Biochemist: The target is a DUF982 domain-containing protein from Rhizobium: MKRNGLAFRPVGLAMHRIGKYRVVNSVGLAADTLLQHWPTDDGEDFSEAVMACLDGLYDRIPPEDVRAAFIKAAHEANIIVIELVRPAHPRN

The starting design is a 65-residue minibinder: SILEDIREAVRLFRIMAANLGKDPEKVAEAFRKFIELIEGAGPRAKSFLERLFPYTMGKLEEEAQ

Modelled complex:
Amino acid sequence: MKRNGLAFRPVGLAMHRIGKYRVVNSVGLAADTLLQHWPTDDGEDFSEAVMACLDGLYDRIPPEDVRAAFIKAAHEANIIVIELVRPAHPRN
Amino acid sequence: SILEDIREAVRLFRIMAANLGKDPEKVAEAFRKFIELIEGAGPRAKSFLERLFPYTMGKLEEEAQ
């Protein structure tokens, strides 16, 4: 497994009602979130996301493909997804 | 199907995690069912389950600390 080479563009998950969210920016963190913090739903996209994470951990698919599968699983579970919004301008 | 096998594996992992240090019979039963799931799976599902199993067991070991 590769550590830092598995990063992807951040995904925010609104998992609580008030101002609480989880930021997921790597294959490993996506796997941990699916396995340990996911609501209990029946879902094909959940299973596909777990498989994508395993394939990503073994460099069989790129991290951005894992990110896509992860977002689909979040939508299936009715989790609001907050995709990275680029800063409009640098402060200076 | 492979999708159902993955869901069942995660469900069994969560049963073990929820009962670790509380109900050893539930942990043992879920562990046995996970092994049976791997043994009964078709080739593609087995490949994923054989990678998922050690990953999930490592997470249980972290929780037991």

Structural biologist: All structures and changes in binding here are computed rather than measured.

Biochemist: Binder Arg51, in helix 3, has no assignable contacts, since the starting design cannot be placed reliably on the target. Is R51N positive, negative or null for affinity?

Structural biologist: Negative, by prediction. This variant cannot be placed either, so no contacts explain the drop. Arg51 stays.

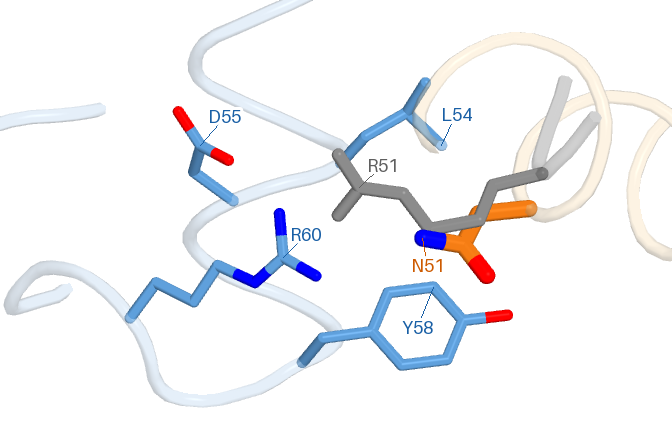
R51N near target Leu54, Asp55, Tyr58 and Arg60, with the old side chain gray, the new one orange and target residues blue. Here and below, any dashes link polar atoms that lie close in one sampled model; the text goes by what most predictions agree on, which may be fewer bonds.

Biochemist: Binder Leu52 likewise has no clear partners. Where does L52Y land relative to the starting design?

Structural biologist: Below it in the predictions. The binding geometry remains uncertain, and so does the reason. Leu52 stays.

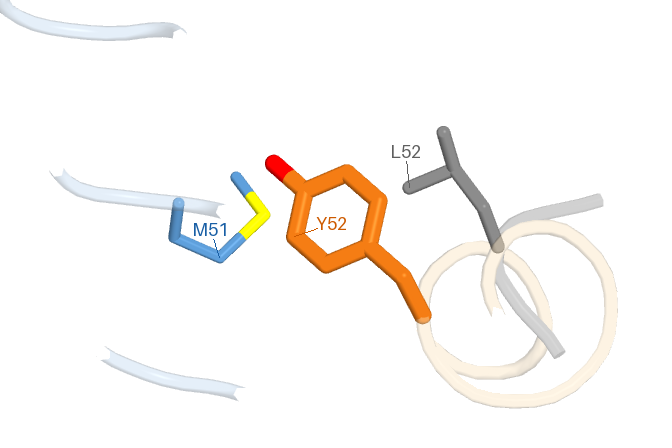
L52Y near target Met51, with the old binder laid onto the new pose.

Biochemist: The contacts of binder Phe48, also in helix 3, are equally uncertain. What does F48Y do to the interaction?

Structural biologist: It is predicted to tighten it greatly. The binder now has a well-defined position, with Tyr48 against target Met51, Leu54 and Asp55 and hydrogen-bonded to that aspartate. The added hydroxyl probably anchors a ring already suited to the hydrophobic surface. This becomes the best design so far.

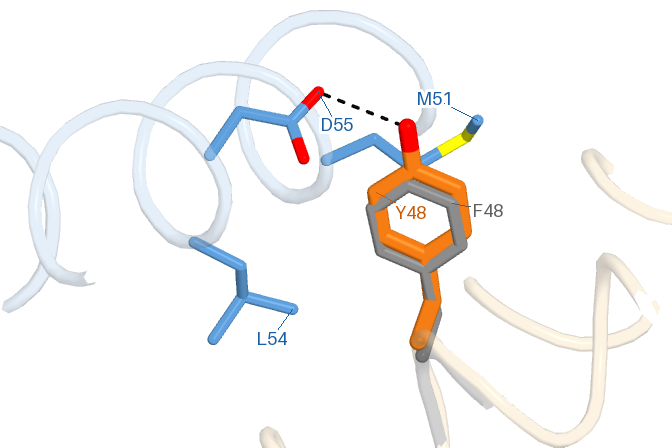
F48Y beside target Met51, Leu54 and Asp55.

Biochemist: Binder Ile6, in helix 1, rests against target Ser47, Val50 and Met51. Does I6M give the target a stronger partner?

Structural biologist: No, an equivalent one, as modelled. Methionine loses the Ser47 contact but still covers Val50 and Met51, which seems sufficient. Ile6 stays.

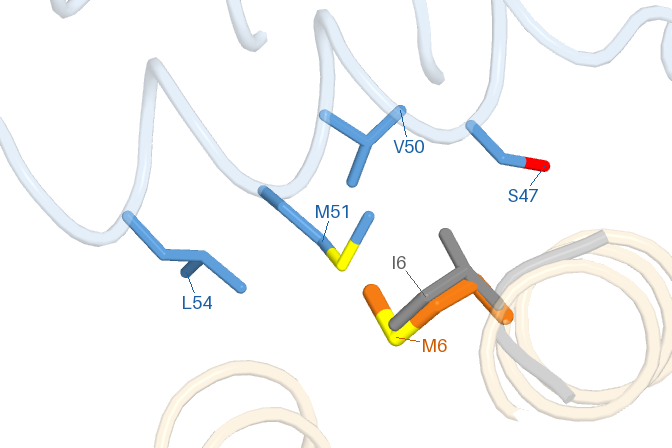
I6M beside target Ser47, Val50, Met51 and Leu54.

Biochemist: Binder Arg7, in helix 1, touches target Asp42. How would you rate R7Y for affinity?

Structural biologist: Strongly negative, in the prediction. The binder no longer docks convincingly, perhaps because a rigid aromatic ring fits poorly against this acidic loop. The mutation is dropped.

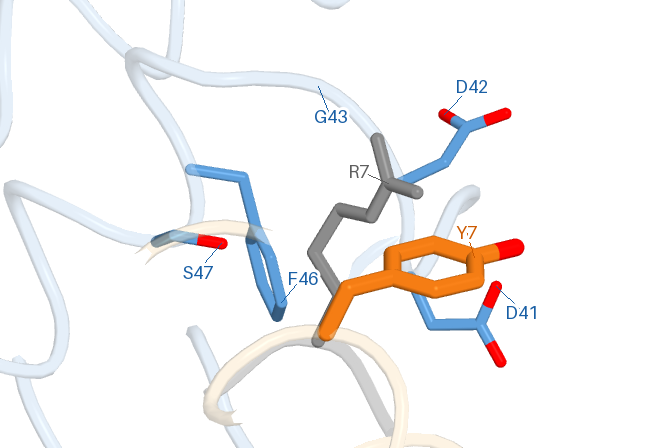
R7Y laid onto the earlier design's pose, near target Asp41, Asp42 and Phe46.

Biochemist: Binder Arg51 now forms a salt bridge with target Asp55 and touches Tyr58, close to the target's Arg60. Where does R51E land against the best design so far?

Structural biologist: Above it, as computed, so it joins F48Y. Glu51 keeps the Tyr58 contact and trades the Asp55 bridge for one with Arg60, plausibly turning repulsion into attraction. Neutral asparagine did not help, suggesting that the negative charge matters, although that variant lacked Tyr48.

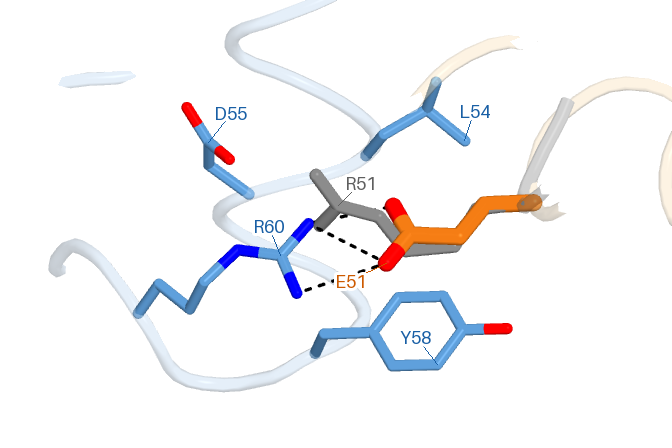
R51E among target Leu54, Asp55, Tyr58 and Arg60.

Biochemist: Binder Arg7 still lies against target Asp42. Say what R7S does to the interaction.

Structural biologist: It tightens the modelled interaction and is carried forward. Ser7 hydrogen-bonds to the backbone of target Asp41, and binder Arg11 gains a salt bridge to the same aspartate. A neutral hydrogen-bonding side chain may let helix 1 engage this loop better.

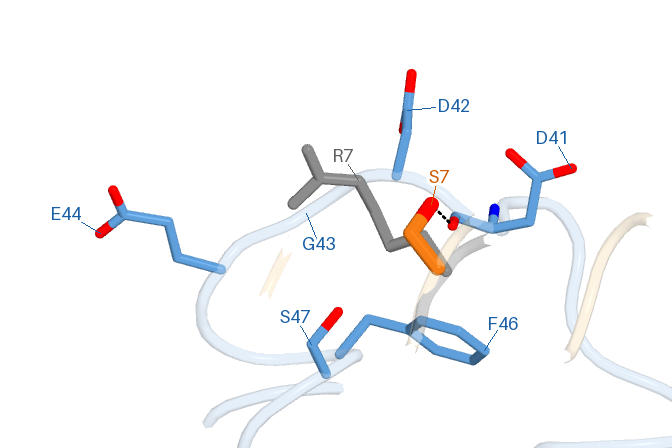
R7S near target Asp41, Asp42, Gly43 and Ser47.

Biochemist: With binder Ile6 touching target Ser47, Val50 and Met51, could I6Q make a stronger partner?

Structural biologist: No, a much weaker one is predicted, with no dependable binding position. Since methionine is tolerated, the likely trouble is a polar amide against hydrophobic Val50 and Met51.

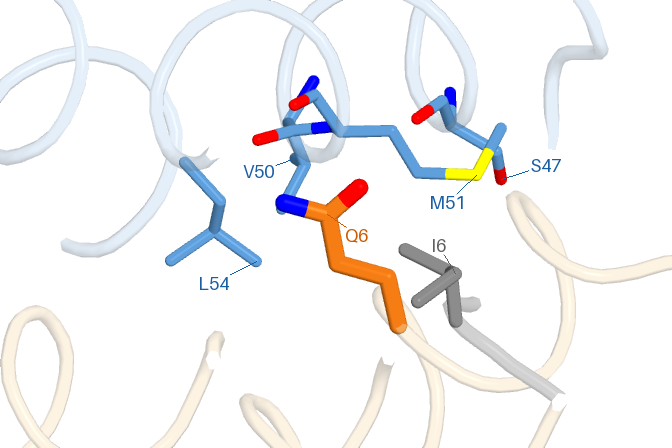
I6Q laid onto the earlier design's pose, beside target Ser47, Val50, Met51 and Leu54.

Biochemist: Binder Ser7 bonds to the backbone of target Asp41. Is S7Q positive, negative or null?

Structural biologist: Null, by prediction. Gln7 touches target Asp41 and Asp42, and hydrogen-bonds to Ser47 and the backbones of Asp42 and Gly43. Neutral hydrogen bonding therefore seems more important here than small size. Ser7 stays.

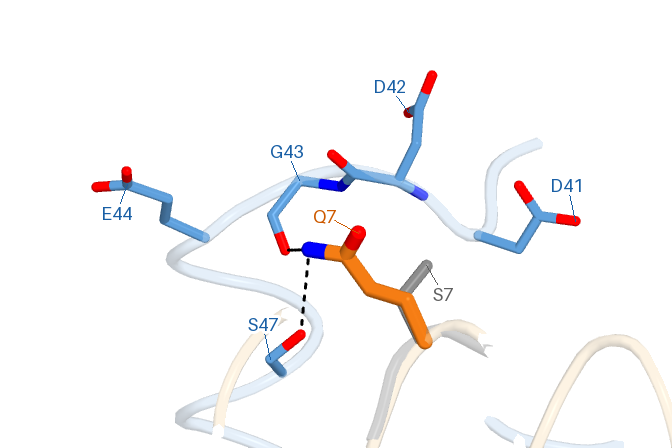
S7Q near target Asp41, Asp42, Gly43 and Ser47.

Biochemist: Binder Arg14, in helix 1, hydrogen-bonds to the target backbone at Leu34, Leu35 and Thr40. Where does R14I land?

Structural biologist: Far below the best design so far, and the predicted complex becomes uncertain. Arginine can donate hydrogen bonds to several backbone carbonyls at once. Isoleucine's side chain donates none, so an anchor is probably lost.

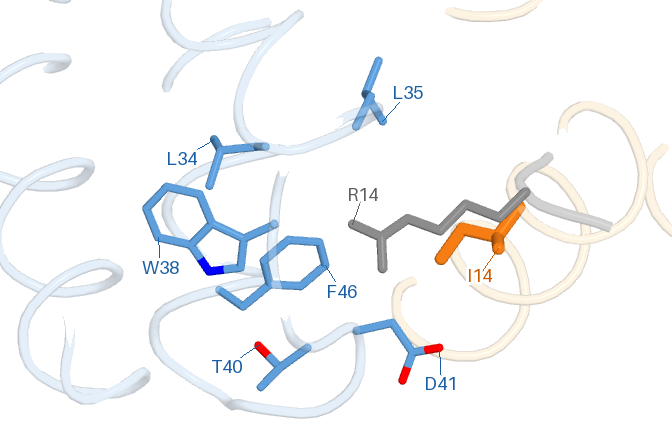
R14I laid onto the earlier design's pose, near target Leu34, Leu35, Trp38 and Thr40.

Biochemist: Back at binder Ile6, which meets target Ser47, Val50 and Met51, what does I6N do?

Structural biologist: It is expected to loosen the interaction greatly, and no clear binding arrangement emerges. Asparagine is polar like glutamine, reinforcing the idea that this position needs a hydrophobic side chain.

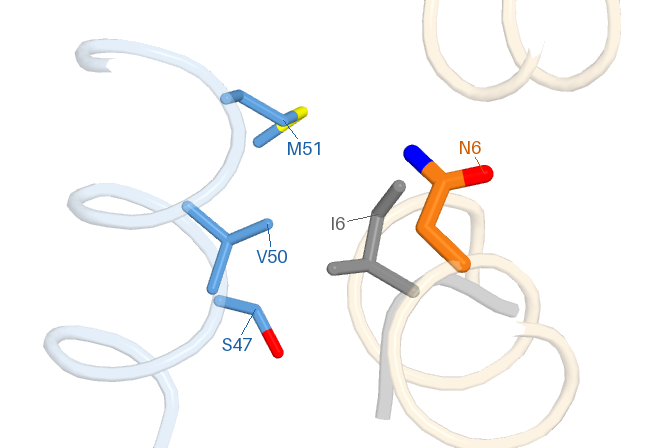
I6N laid onto the earlier design's pose, beside target Ser47, Val50 and Met51.

Biochemist: Binder Leu52 now nestles against target Val50 and Leu54. Does L52R give the target a stronger partner?

Structural biologist: No, a far weaker one in the prediction, and its contacts cannot be trusted. Arginine presumably brings a charge into a hydrophobic patch. Tyrosine also fared worse in the starting design, so shape may matter too.

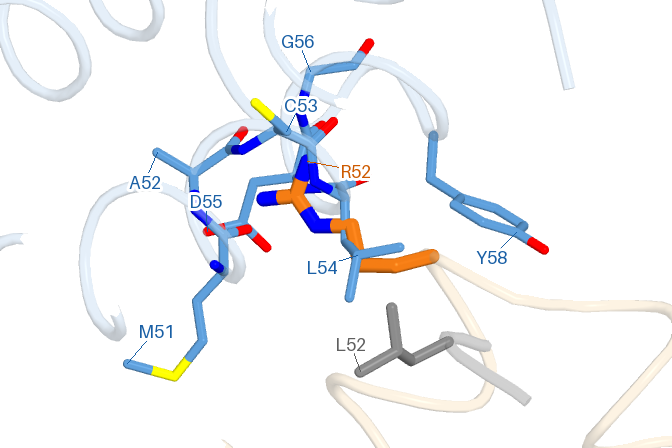
L52R laid onto the earlier design's pose, near target Met51, Leu54, Asp55 and Tyr58.

Biochemist: R14L replaces the binder arginine that reaches the backbone of target Leu34, Leu35 and Thr40. How does it rate?

Structural biologist: Strongly negative for predicted affinity, with no settled placement. Leucine suits helices better than isoleucine yet also does badly, which points to the missing hydrogen bonds.

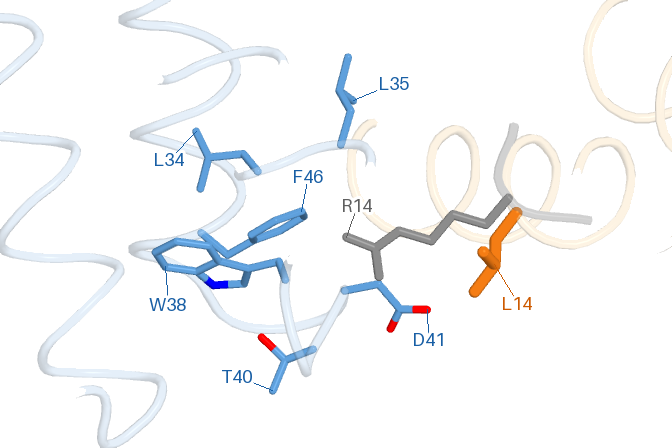
R14L laid onto the earlier design's pose, near target Leu34, Leu35, Trp38 and Thr40.

Biochemist: Binder Arg11, in helix 1, pairs with target Asp41. Where does R11P fall relative to the best design so far?

Structural biologist: Far below it, as computed, and the docking becomes unreliable. Proline cannot form the salt bridge and lacks the backbone NH that stabilizes a helix. Either loss could be responsible, and this variant does not separate them.

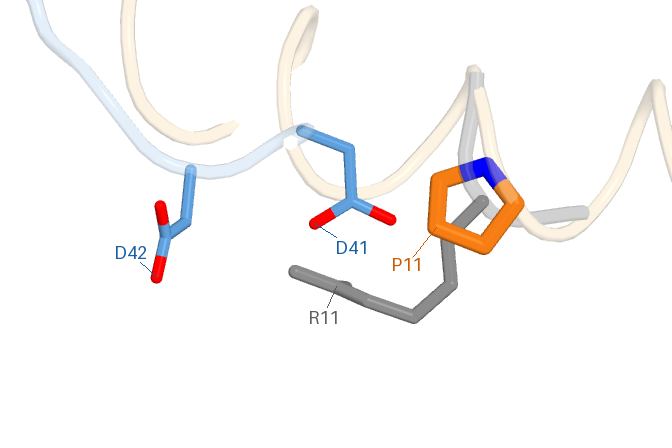
R11P near target Asp41 and Asp42.

Biochemist: Binder Tyr48 lies against target Met51, Leu54 and Asp55, hydrogen-bonding to the last. What does Y48I do to the interaction?

Structural biologist: It loosens it greatly in the model. Ile48 reaches only Met51. Binder Leu3, Tyr55 and Thr56 lose their contacts with target Glu48, Met1 and Leu35, respectively. Binder Ser7 picks up target Asp42, while binder Glu51 meets target Leu54 and approaches the like-charged Asp55. The tyrosine apparently helps seat the whole binder.

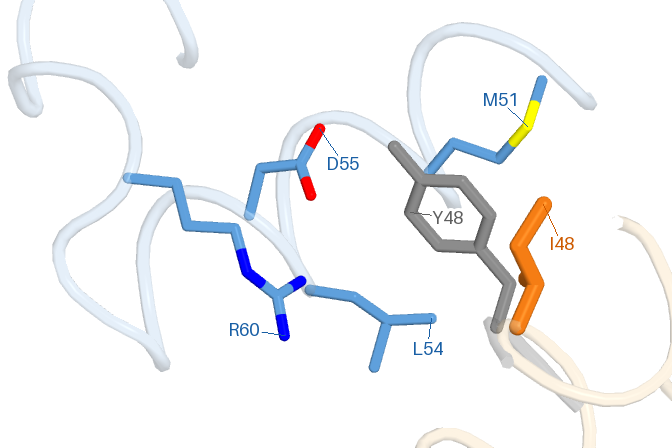
Y48I near target Met51, Leu54, Asp55 and Arg60.

Biochemist: Binder Phe13, in helix 1, covers target Leu35 and Gln36. Would F13L make a stronger partner?

Structural biologist: No, a much weaker one is expected. Leu13 makes no consistent contact with the target, whose Leu35 also loses binder Thr56, though it gains binder Leu52. Leucine probably lacks the ring's reach, so hydrophobicity alone seems insufficient.

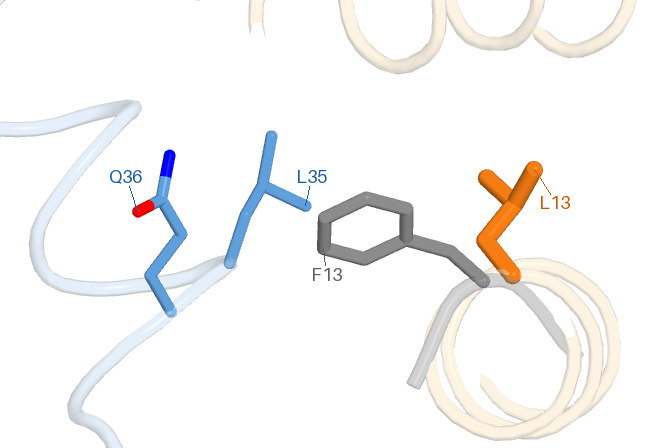
F13L beside target Leu35 and Gln36.

Biochemist: Which design is best overall?

Structural biologist: The one carrying F48Y, R51E and R7S, which has a confidently modelled interface and is predicted to bind far better than the start: SILEDISEAVRLFRIMAANLGKDPEKVAEAFRKFIELIEGAGPRAKSYLEELFPYTMGKLEEEAQ

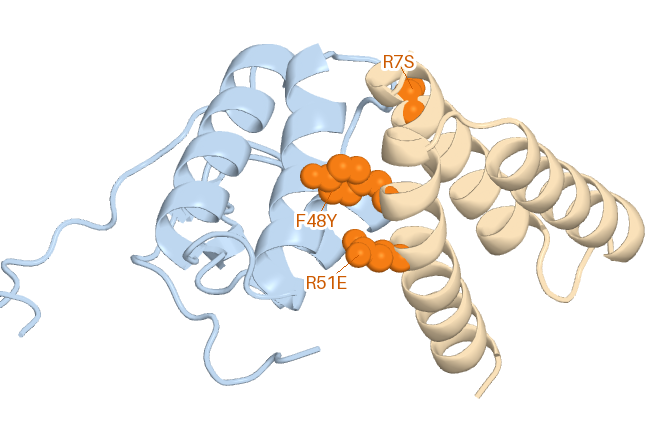
The final complex, with the target pale blue, the binder pale orange and the side chains changed by R7S, F48Y and R51E as orange spheres.

Biochemist: What does this target want from a binder?

Structural biologist: The predictions favor a hydrophobic center with matched polar contacts around it. Target Val50, Met51 and Leu54 suit isoleucine or methionine at binder position 6, leucine at 52 and especially tyrosine at 48, which also bonds to target Asp55. Binder Phe13 supplies a ring over target Leu35 and Gln36.

Around that center, they favor serine or glutamine at binder position 7 for the acidic loop, arginine at 11 for target Asp41, arginine at 14 for the target backbone, and glutamate at 51 for target Arg60. Binder Ile2, Leu3, Val10, Tyr55 and Thr56 add packing, and Tyr55 and Lys59 engage target Asp32, though no variant tests these positions.

The predictions argue against polar amides at binder position 6, tyrosine at 7, proline at 11, leucine at 13, aliphatic side chains at 14, isoleucine at 48, asparagine at 51, and arginine or tyrosine at 52.